# Mutating a nanobody against a BON domain-containing protein

Target, a BON domain-containing protein: MVFKAATFHGTELYLESEQARRSALESAVANALAVAGGIDASDVTVTAAGQEIRLDGSVATLQEVRRATAVAESIRGVRLVRNRIVVG

Starting nanobody (both chains numbered sequentially): QVQLVESGGGLVQAGGSLRLSCAASGRTSGIWYMGWFRQAPGKEREIVGAIDIGDGDTYYADSVRGRVTISRDYAQNTVYLQMNSLKPEDTAVYYCAASTFYVGRAFTTPEGYDYWGQGTQVTVSS

Here is the predicted structure of the unmutated complex.
């Protein structure tokens, strides 16, 4: 097991750590959407800004738009979901 | 690119009724929620009620439950807030808000809304 110790450049390490957490949050939400029942999320884009998740793209039905938000909200670390997915 | 204009505010005596209107214009086809908020002097803006445009489900804050009704005119993109049995504590500026994205549990907070009207004053005299 390998872990990175903090360096003497705390600000840079902090920024890299924040980017890693945003990427992990994006990945967690994207993976959850990919395996969730009741939605085809192949055209859904997930973006994180801090603890806010933004969803864009398209799905086939209005129920799937709502399903996408429910799935994203279930992921630990998500404070707010802003869903702009269109039906099309 | 949504504009919201409230109307219908005014002075009313306690026990009276008022109907507020919120007319939406611009790119209204993208609206997911419309909500009514109010703000009394020195207090934070608080939810009064909201409607999910897609399914028509309504929500009302406990402080007004049973006294207010939200309805809509689908043809004119207008949402109404009917307020009955008004009390002096209902005195506030009332704001219409719209969200062009779908939020789950955030629909009761100002953060869930990206367009706001200018507000209309409701004053309830005792």
């Amino acid at each position: 097991m390998v872990f990175k110790a903090a360096t003497f450049h705390g600000t840079e390490l902090y920024l890299e750590s924040e980017q890693a957490r945003r990427s992990a949050l994006e990945s967690a939400v994207a993976n959850a959407l990919a395996v969730a029942g009741g939605i085809d999320a192949s055209d859904v884009t997930v973006t994180a800004a801090g603890q806010e998740i933004r969803l864009d793209g398209s799905v086939a039905t209005l129920q799937e738009v709502r399903r996408a938000t429910a799935v994203a909200e279930s992921i630990r670390g998500v404070r707010l979901v802003r869903n702009r997915i269109v039906v099309g | 690119q949504v504009q919201l204009v409230e109307s219908g505010g005014g002075l009313v005596q306690a026990g009276g009724s008022l109907r507020l209107s919120c007319a939406a214009s611009g790119r209204t086809s993208g609206i997911w929620y419309m909500g009514w908020f109010r703000q009394a002097p020195g207090k934070e803006r608080e939810i009064v009620g909201a409607i999910d445009i897609g399914d028509g489900d309504t929500y009302y804050a406990d402080s007004v439950r049973g006294r207010v009704t939200i309805s809509r005119d689908y043809a004119q993109n207008t949402v109404y807030l009917q307020m009955n049995s008004l009390k002096p504590e209902d005195t506030a500026v009332y704001y219409c808000a719209a969200s062009t994205f779908y939020v789950g549990r955030a629909f009761t907070t100002p953060e869930g809304y990206d367009y706001w009207g200018q507000g209309t004053q409701v004053t309830v005299s005792s």

None of these binders was made or tested, so all structures and binding effects are predictions.

## Round 1

What does mutating the binder's aspartate 52 to glutamate, in CDR2, do?

Prediction: It is expected to help greatly. The starting design has no reliable docking position, whereas Glu52 forms a salt bridge with Arg66 on the target's helix, plausibly thanks to its extra reach. This design becomes the parent, the best so far and the basis for further mutations.

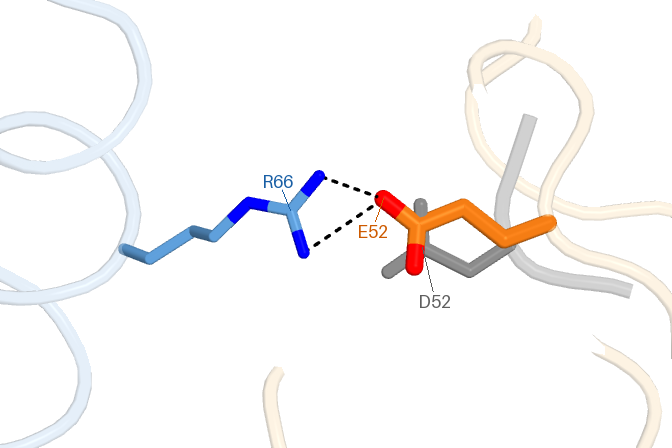
Aspartate 52 to glutamate beside target Arg66, with the old side chain gray, the new one orange and target residues blue. Dashes in these pictures mark polar contacts in a single prediction; the text goes by what most predictions agree on, which may be fewer bonds.

## Round 2

What if the binder's glutamate 52 becomes leucine?

Prediction: Little change is expected, and the parent stays. Leu52 only grazes target Arg66, while binder Phe101 gains contact with target Arg54. The salt bridge therefore seems dispensable, and charge alone cannot explain round 1.

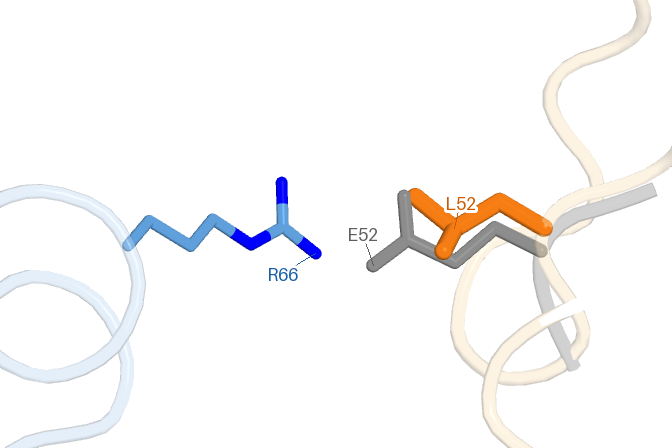
Glutamate 52 to leucine, with target Arg66.

## Round 3

How does the binder fare with threonine 100 to aspartate and tyrosine 102 to phenylalanine, both in CDR3?

Prediction: The pair is expected to hurt badly, leaving no dependable pose. In the parent, Thr100 just brushes target Arg84, while Tyr102 lies against target Arg66, Thr69 and Asn83 and makes a backbone-to-backbone hydrogen bond with Asn83. Either the added charge or the lost hydroxyl could be responsible.

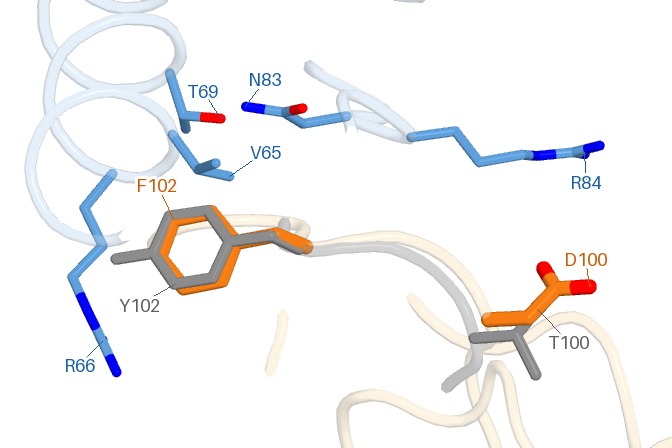
Threonine 100 to aspartate and tyrosine 102 to phenylalanine, with target Arg66, Thr69, Asn83 and Arg84.

## Round 4

What follows from mutating aspartate 114 to tryptophan in the binder's CDR3?

Prediction: This is expected to hurt severely. Asp114 has no consistent target contact, yet with tryptophan the docking becomes uncertain. The contacts do not explain this; a bulky ring might disturb the loop's shape.

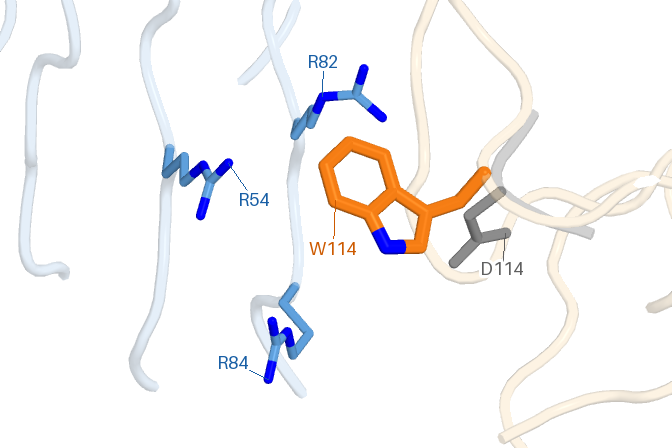
Aspartate 114 to tryptophan, with target Arg54, Arg82 and Arg84.

## Round 5

What happens when the binder's tyrosine 102 becomes serine?

Prediction: Serine is expected to hurt greatly, and no convincing complex emerges. It keeps a hydroxyl but loses the ring that rests against target Arg66, Thr69 and Asn83, suggesting that this packing matters.

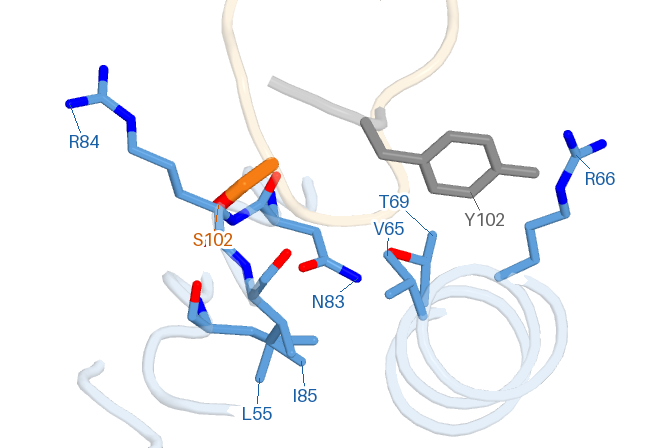
Tyrosine 102 to serine, laid onto the parent's pose, with target Arg66, Thr69 and Asn83.

## Round 6

What about glutamate 52 to aspartate with glycine 104 to lysine, in the binder's CDR2 and CDR3?

Prediction: Together they are expected to hurt badly. The model cannot place this variant reliably. Glu52 had bridged to target Arg66, and Gly104 sat lightly against target Thr69 and Glu73. Lysine might crowd that helix, but restoring Asp52 could account for the whole loss.

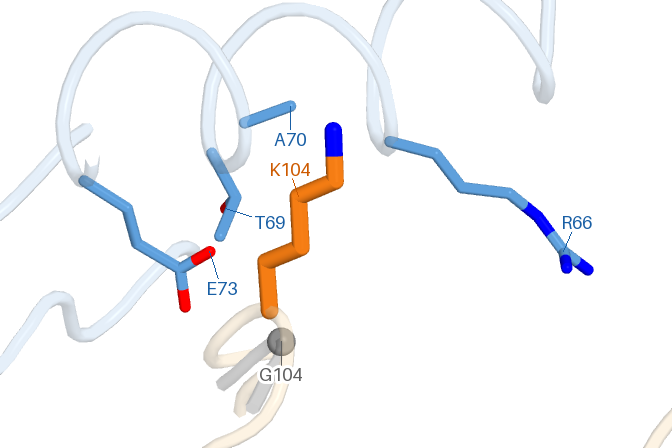
Glycine 104 to lysine, laid onto the parent's pose, with target Thr69 and Glu73.

## Round 7

How does phenylalanine 101 to aspartate, in CDR3, affect the binder?

Prediction: It is expected to hurt a great deal. Phe101 lies across target Arg82, Asn83 and Arg84, and with aspartate the pose is unresolved. Although arginines can attract an acid, these seem to favor a broad ring against their long side chains.

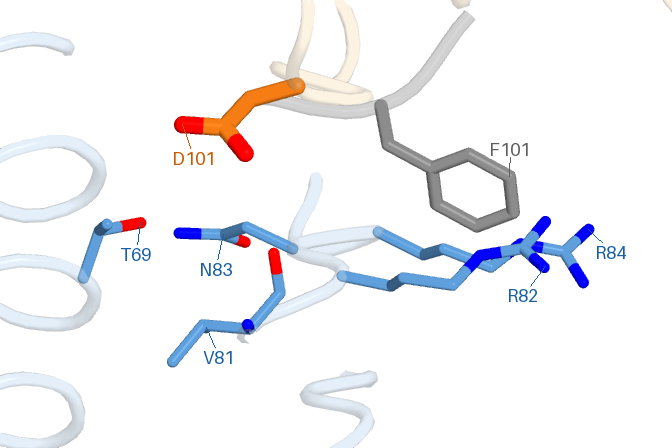
Phenylalanine 101 to aspartate, with target Arg82, Asn83 and Arg84.

## Round 8

What does arginine 105 to tyrosine do in the binder's CDR3?

Prediction: Tyrosine is expected to hurt sharply. Arg105 holds the target's helical Glu73 through packing, a backbone hydrogen bond and a salt bridge. Tyr105 yields no reliable pose, probably because it cannot supply the positive charge.

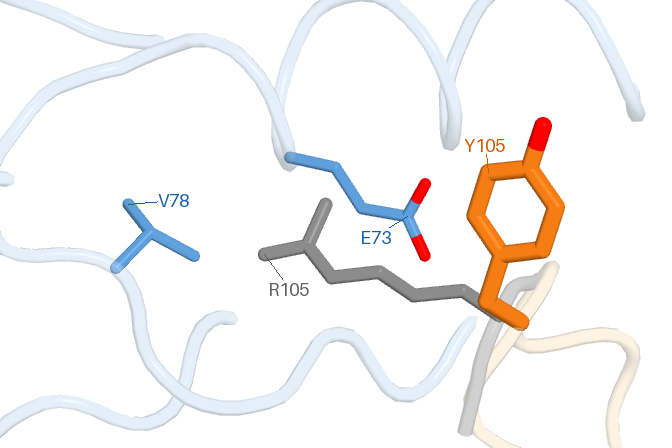
Arginine 105 to tyrosine, laid onto the parent's pose, with target Glu73 and Val78.

## Round 9

What if aspartate 55 in the binder's CDR2 becomes tyrosine?

Prediction: The mutation is expected to hurt greatly. Asp55 forms a salt bridge with target Arg66, whereas Tyr55 rests against target Leu62 and Arg66. The added packing apparently cannot replace the charge pair.

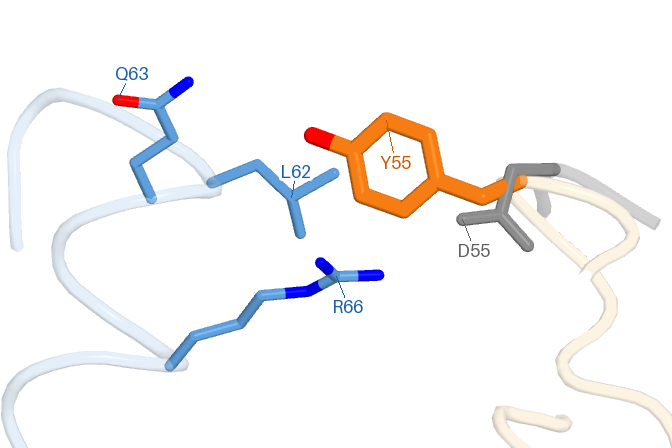
Aspartate 55 to tyrosine, with target Leu62, Gln63 and Arg66.

## Round 10

How do glutamate 52 to aspartate and, in CDR3, alanine 106 to glycine affect the binder?

Prediction: They are expected to hurt severely, leaving the docking uncertain. Glu52 had paired with target Arg66, while Ala106 only skimmed target Leu80. Every Asp52 design so far lacks a reliable pose, so glycine's own effect is unknown.

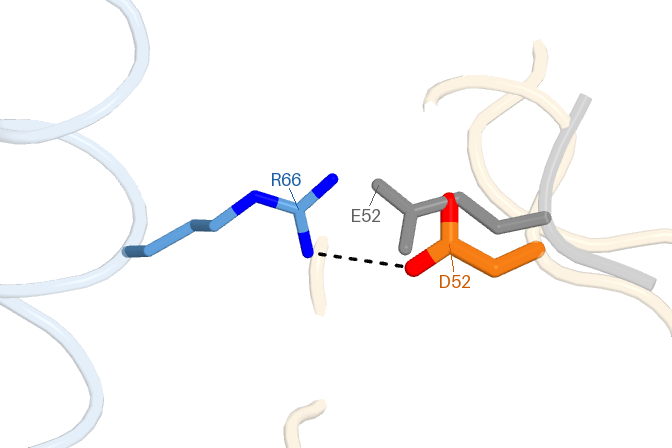
Glutamate 52 to aspartate, with target Arg66.

## Round 11

What comes of threonine 109 to leucine in the binder's CDR3?

Prediction: Leucine is expected to help, and this design becomes the parent. Neither side chain contacts the target consistently. Binder Phe101 gains packing against Arg54 on a target strand, but it also did so in round 2 without a net benefit, so the cause remains unclear.

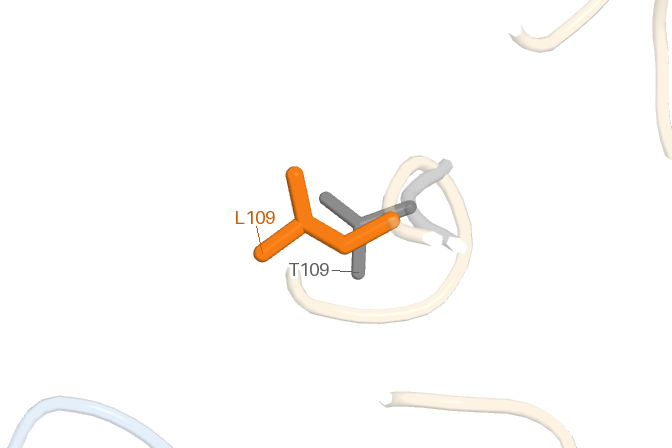
Threonine 109 to leucine, with no target residue close enough to draw.

## Round 12

What happens if the binder's arginine 105 becomes threonine?

Prediction: This is expected to hurt badly. Thr105 keeps the backbone hydrogen bond to target Glu73 and adds another hydrogen bond, but loses the salt bridge and packing. Polarity alone appears a poor substitute for a long, positive side chain.

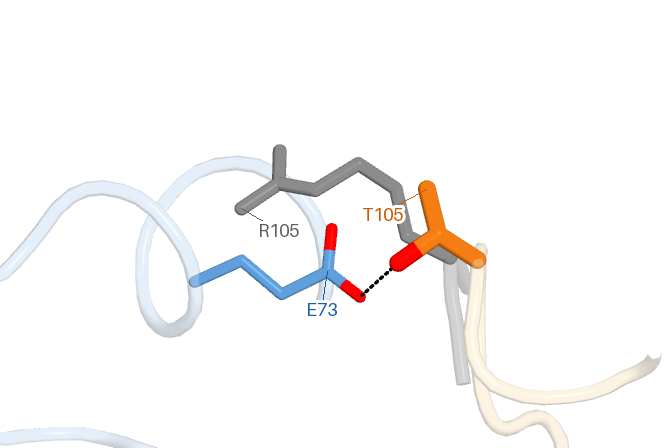
Arginine 105 to threonine, with target Glu73.

## Round 13

How does the binder respond to phenylalanine 101 to tyrosine with arginine 105 to leucine?

Prediction: The combination is expected to hurt greatly. Tyr101 still covers target Arg82, Asn83 and Arg84 but loses Arg54. Leu105 retains only the backbone hydrogen bond to target Glu73. Rounds 8 and 12 make losing Arg105 the likelier cause, though the mutations are not separated here.

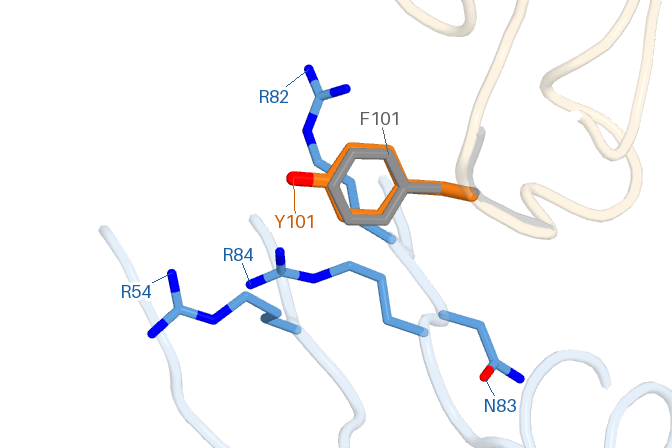
Phenylalanine 101 to tyrosine, with target Arg54, Arg82, Asn83 and Arg84.

## Round 14

What about glycine 54 to isoleucine in the binder's CDR2, with tyrosine 102 to histidine?

Prediction: The pair is expected to help, and both mutations enter the new parent. Gly54 had no lasting contact, whereas Ile54 meets target Leu62 in a hydrophobic pairing. His102 preserves tyrosine's packing and backbone bond to target Asn83, and adds a hydrogen bond to target Thr69. Either mutation, or both, could supply the gain.

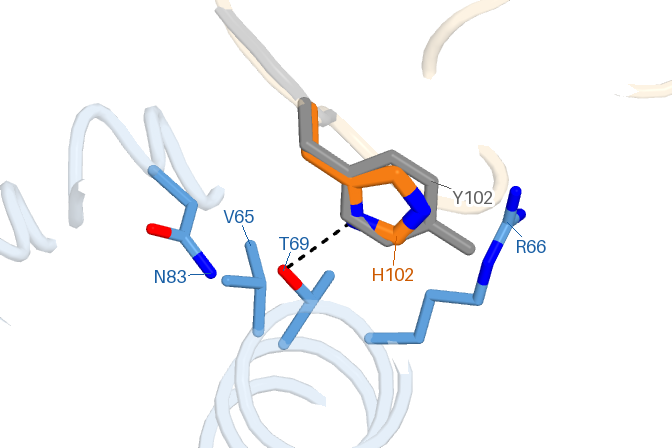
Tyrosine 102 to histidine, with target Val65, Arg66, Thr69 and Asn83.

## Round 15

What does mutating the binder's histidine 102 to lysine do?

Prediction: Lysine is expected to hurt severely, and the pose becomes unreliable. His102 had fitted against target Arg66, Thr69 and Asn83, hydrogen bonding to the last two. A flexible, positive chain probably fills that space poorly and may be repelled by Arg66.

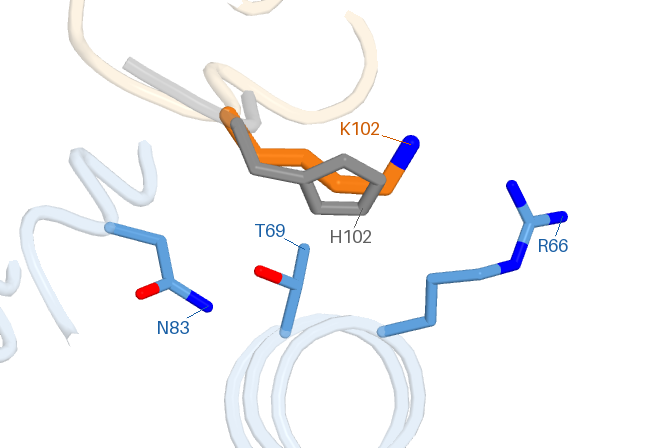
Histidine 102 to lysine, with target Arg66, Thr69 and Asn83.

## Round 16

What follows from threonine 100 to proline with phenylalanine 101 to tyrosine in the binder?

Prediction: No real difference is expected, so the parent is kept. Pro100, like threonine, only grazes target Arg84. Tyr101 loses target Arg54 but keeps Arg82, Asn83 and Arg84, while binder Asp114 gains a salt bridge with Arg82. Tyrosine seems tolerable, at least alongside proline.

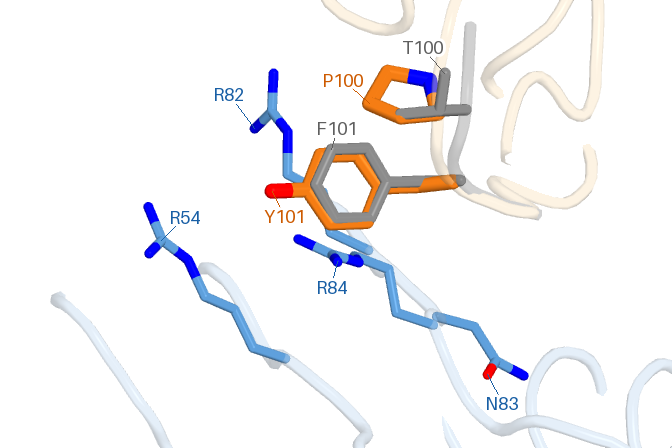
Threonine 100 to proline and phenylalanine 101 to tyrosine, with target Arg54, Arg82, Asn83 and Arg84.

## Round 17

What if the binder's phenylalanine 101 becomes serine?

Prediction: It is expected to hurt greatly. Ser101 touches target Arg82 but loses Arg54, Asn83 and Arg84. New contacts from binder Trp32 to target Arg66, and a salt bridge from binder Asp114 to Arg82, apparently cannot make up for the missing ring.

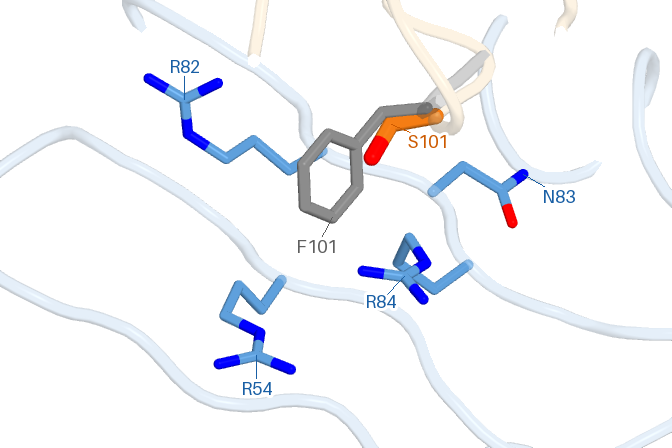
Phenylalanine 101 to serine, with target Arg54, Arg82, Asn83 and Arg84.

## Round 18

How does the binder fare with phenylalanine 101 to leucine?

Prediction: Leucine is expected to hurt badly. It reaches target Arg82 and Arg84 but not Arg54 or Asn83, although binder Trp32 gains contact with target Arg66. Hydrophobicity alone seems insufficient without a flat aromatic face.

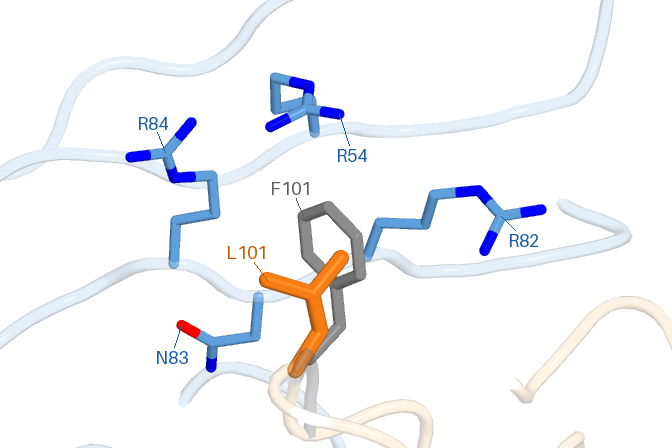
Phenylalanine 101 to leucine, with target Arg54, Arg82, Asn83 and Arg84.

## What this target wants from a binder

The best design comes from round 14 and carries Glu52, Ile54, His102 and Leu109. It has a confidently modelled interface and is predicted to bind far better than the start.

Final nanobody: QVQLVESGGGLVQAGGSLRLSCAASGRTSGIWYMGWFRQAPGKEREIVGAIEIIDGDTYYADSVRGRVTISRDYAQNTVYLQMNSLKPEDTAVYYCAASTFHVGRAFTLPEGYDYWGQGTQVTVSS

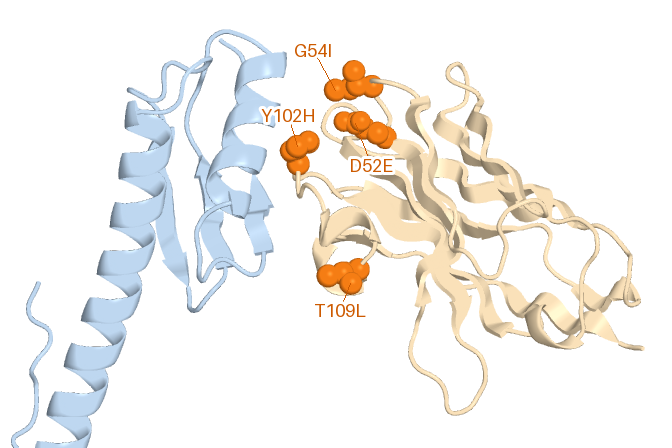
The final complex, with the target pale blue, the binder pale orange and side chains that differ from the start as orange spheres.

Along the target's helix, the predictions favor an acid at binder position 55 facing Arg66 and an arginine at 105 facing Glu73. Binder Glu52 also pairs with Arg66, though leucine does about as well there. Binder Trp32 and Ile54 cover target Leu62, with Trp32 also reaching Val65.

Against the target's strands and adjoining loops, the predictions favor an aromatic ring at binder position 101, spread over Arg82, Asn83 and Arg84. Binder position 102 appears to suit a polar ring, histidine or tyrosine, lying between the target's helix and Asn83. Binder Glu111, never mutated, adds a salt bridge to target Arg79 and a backbone hydrogen bond to Arg82. Leucine is favored at binder position 109 despite making no consistent contact.

In the binder, the predictions argue against aspartate at 52, tyrosine at 55, non-aromatic residues at 101 or 102, uncharged replacements at 105 and tryptophan at 114.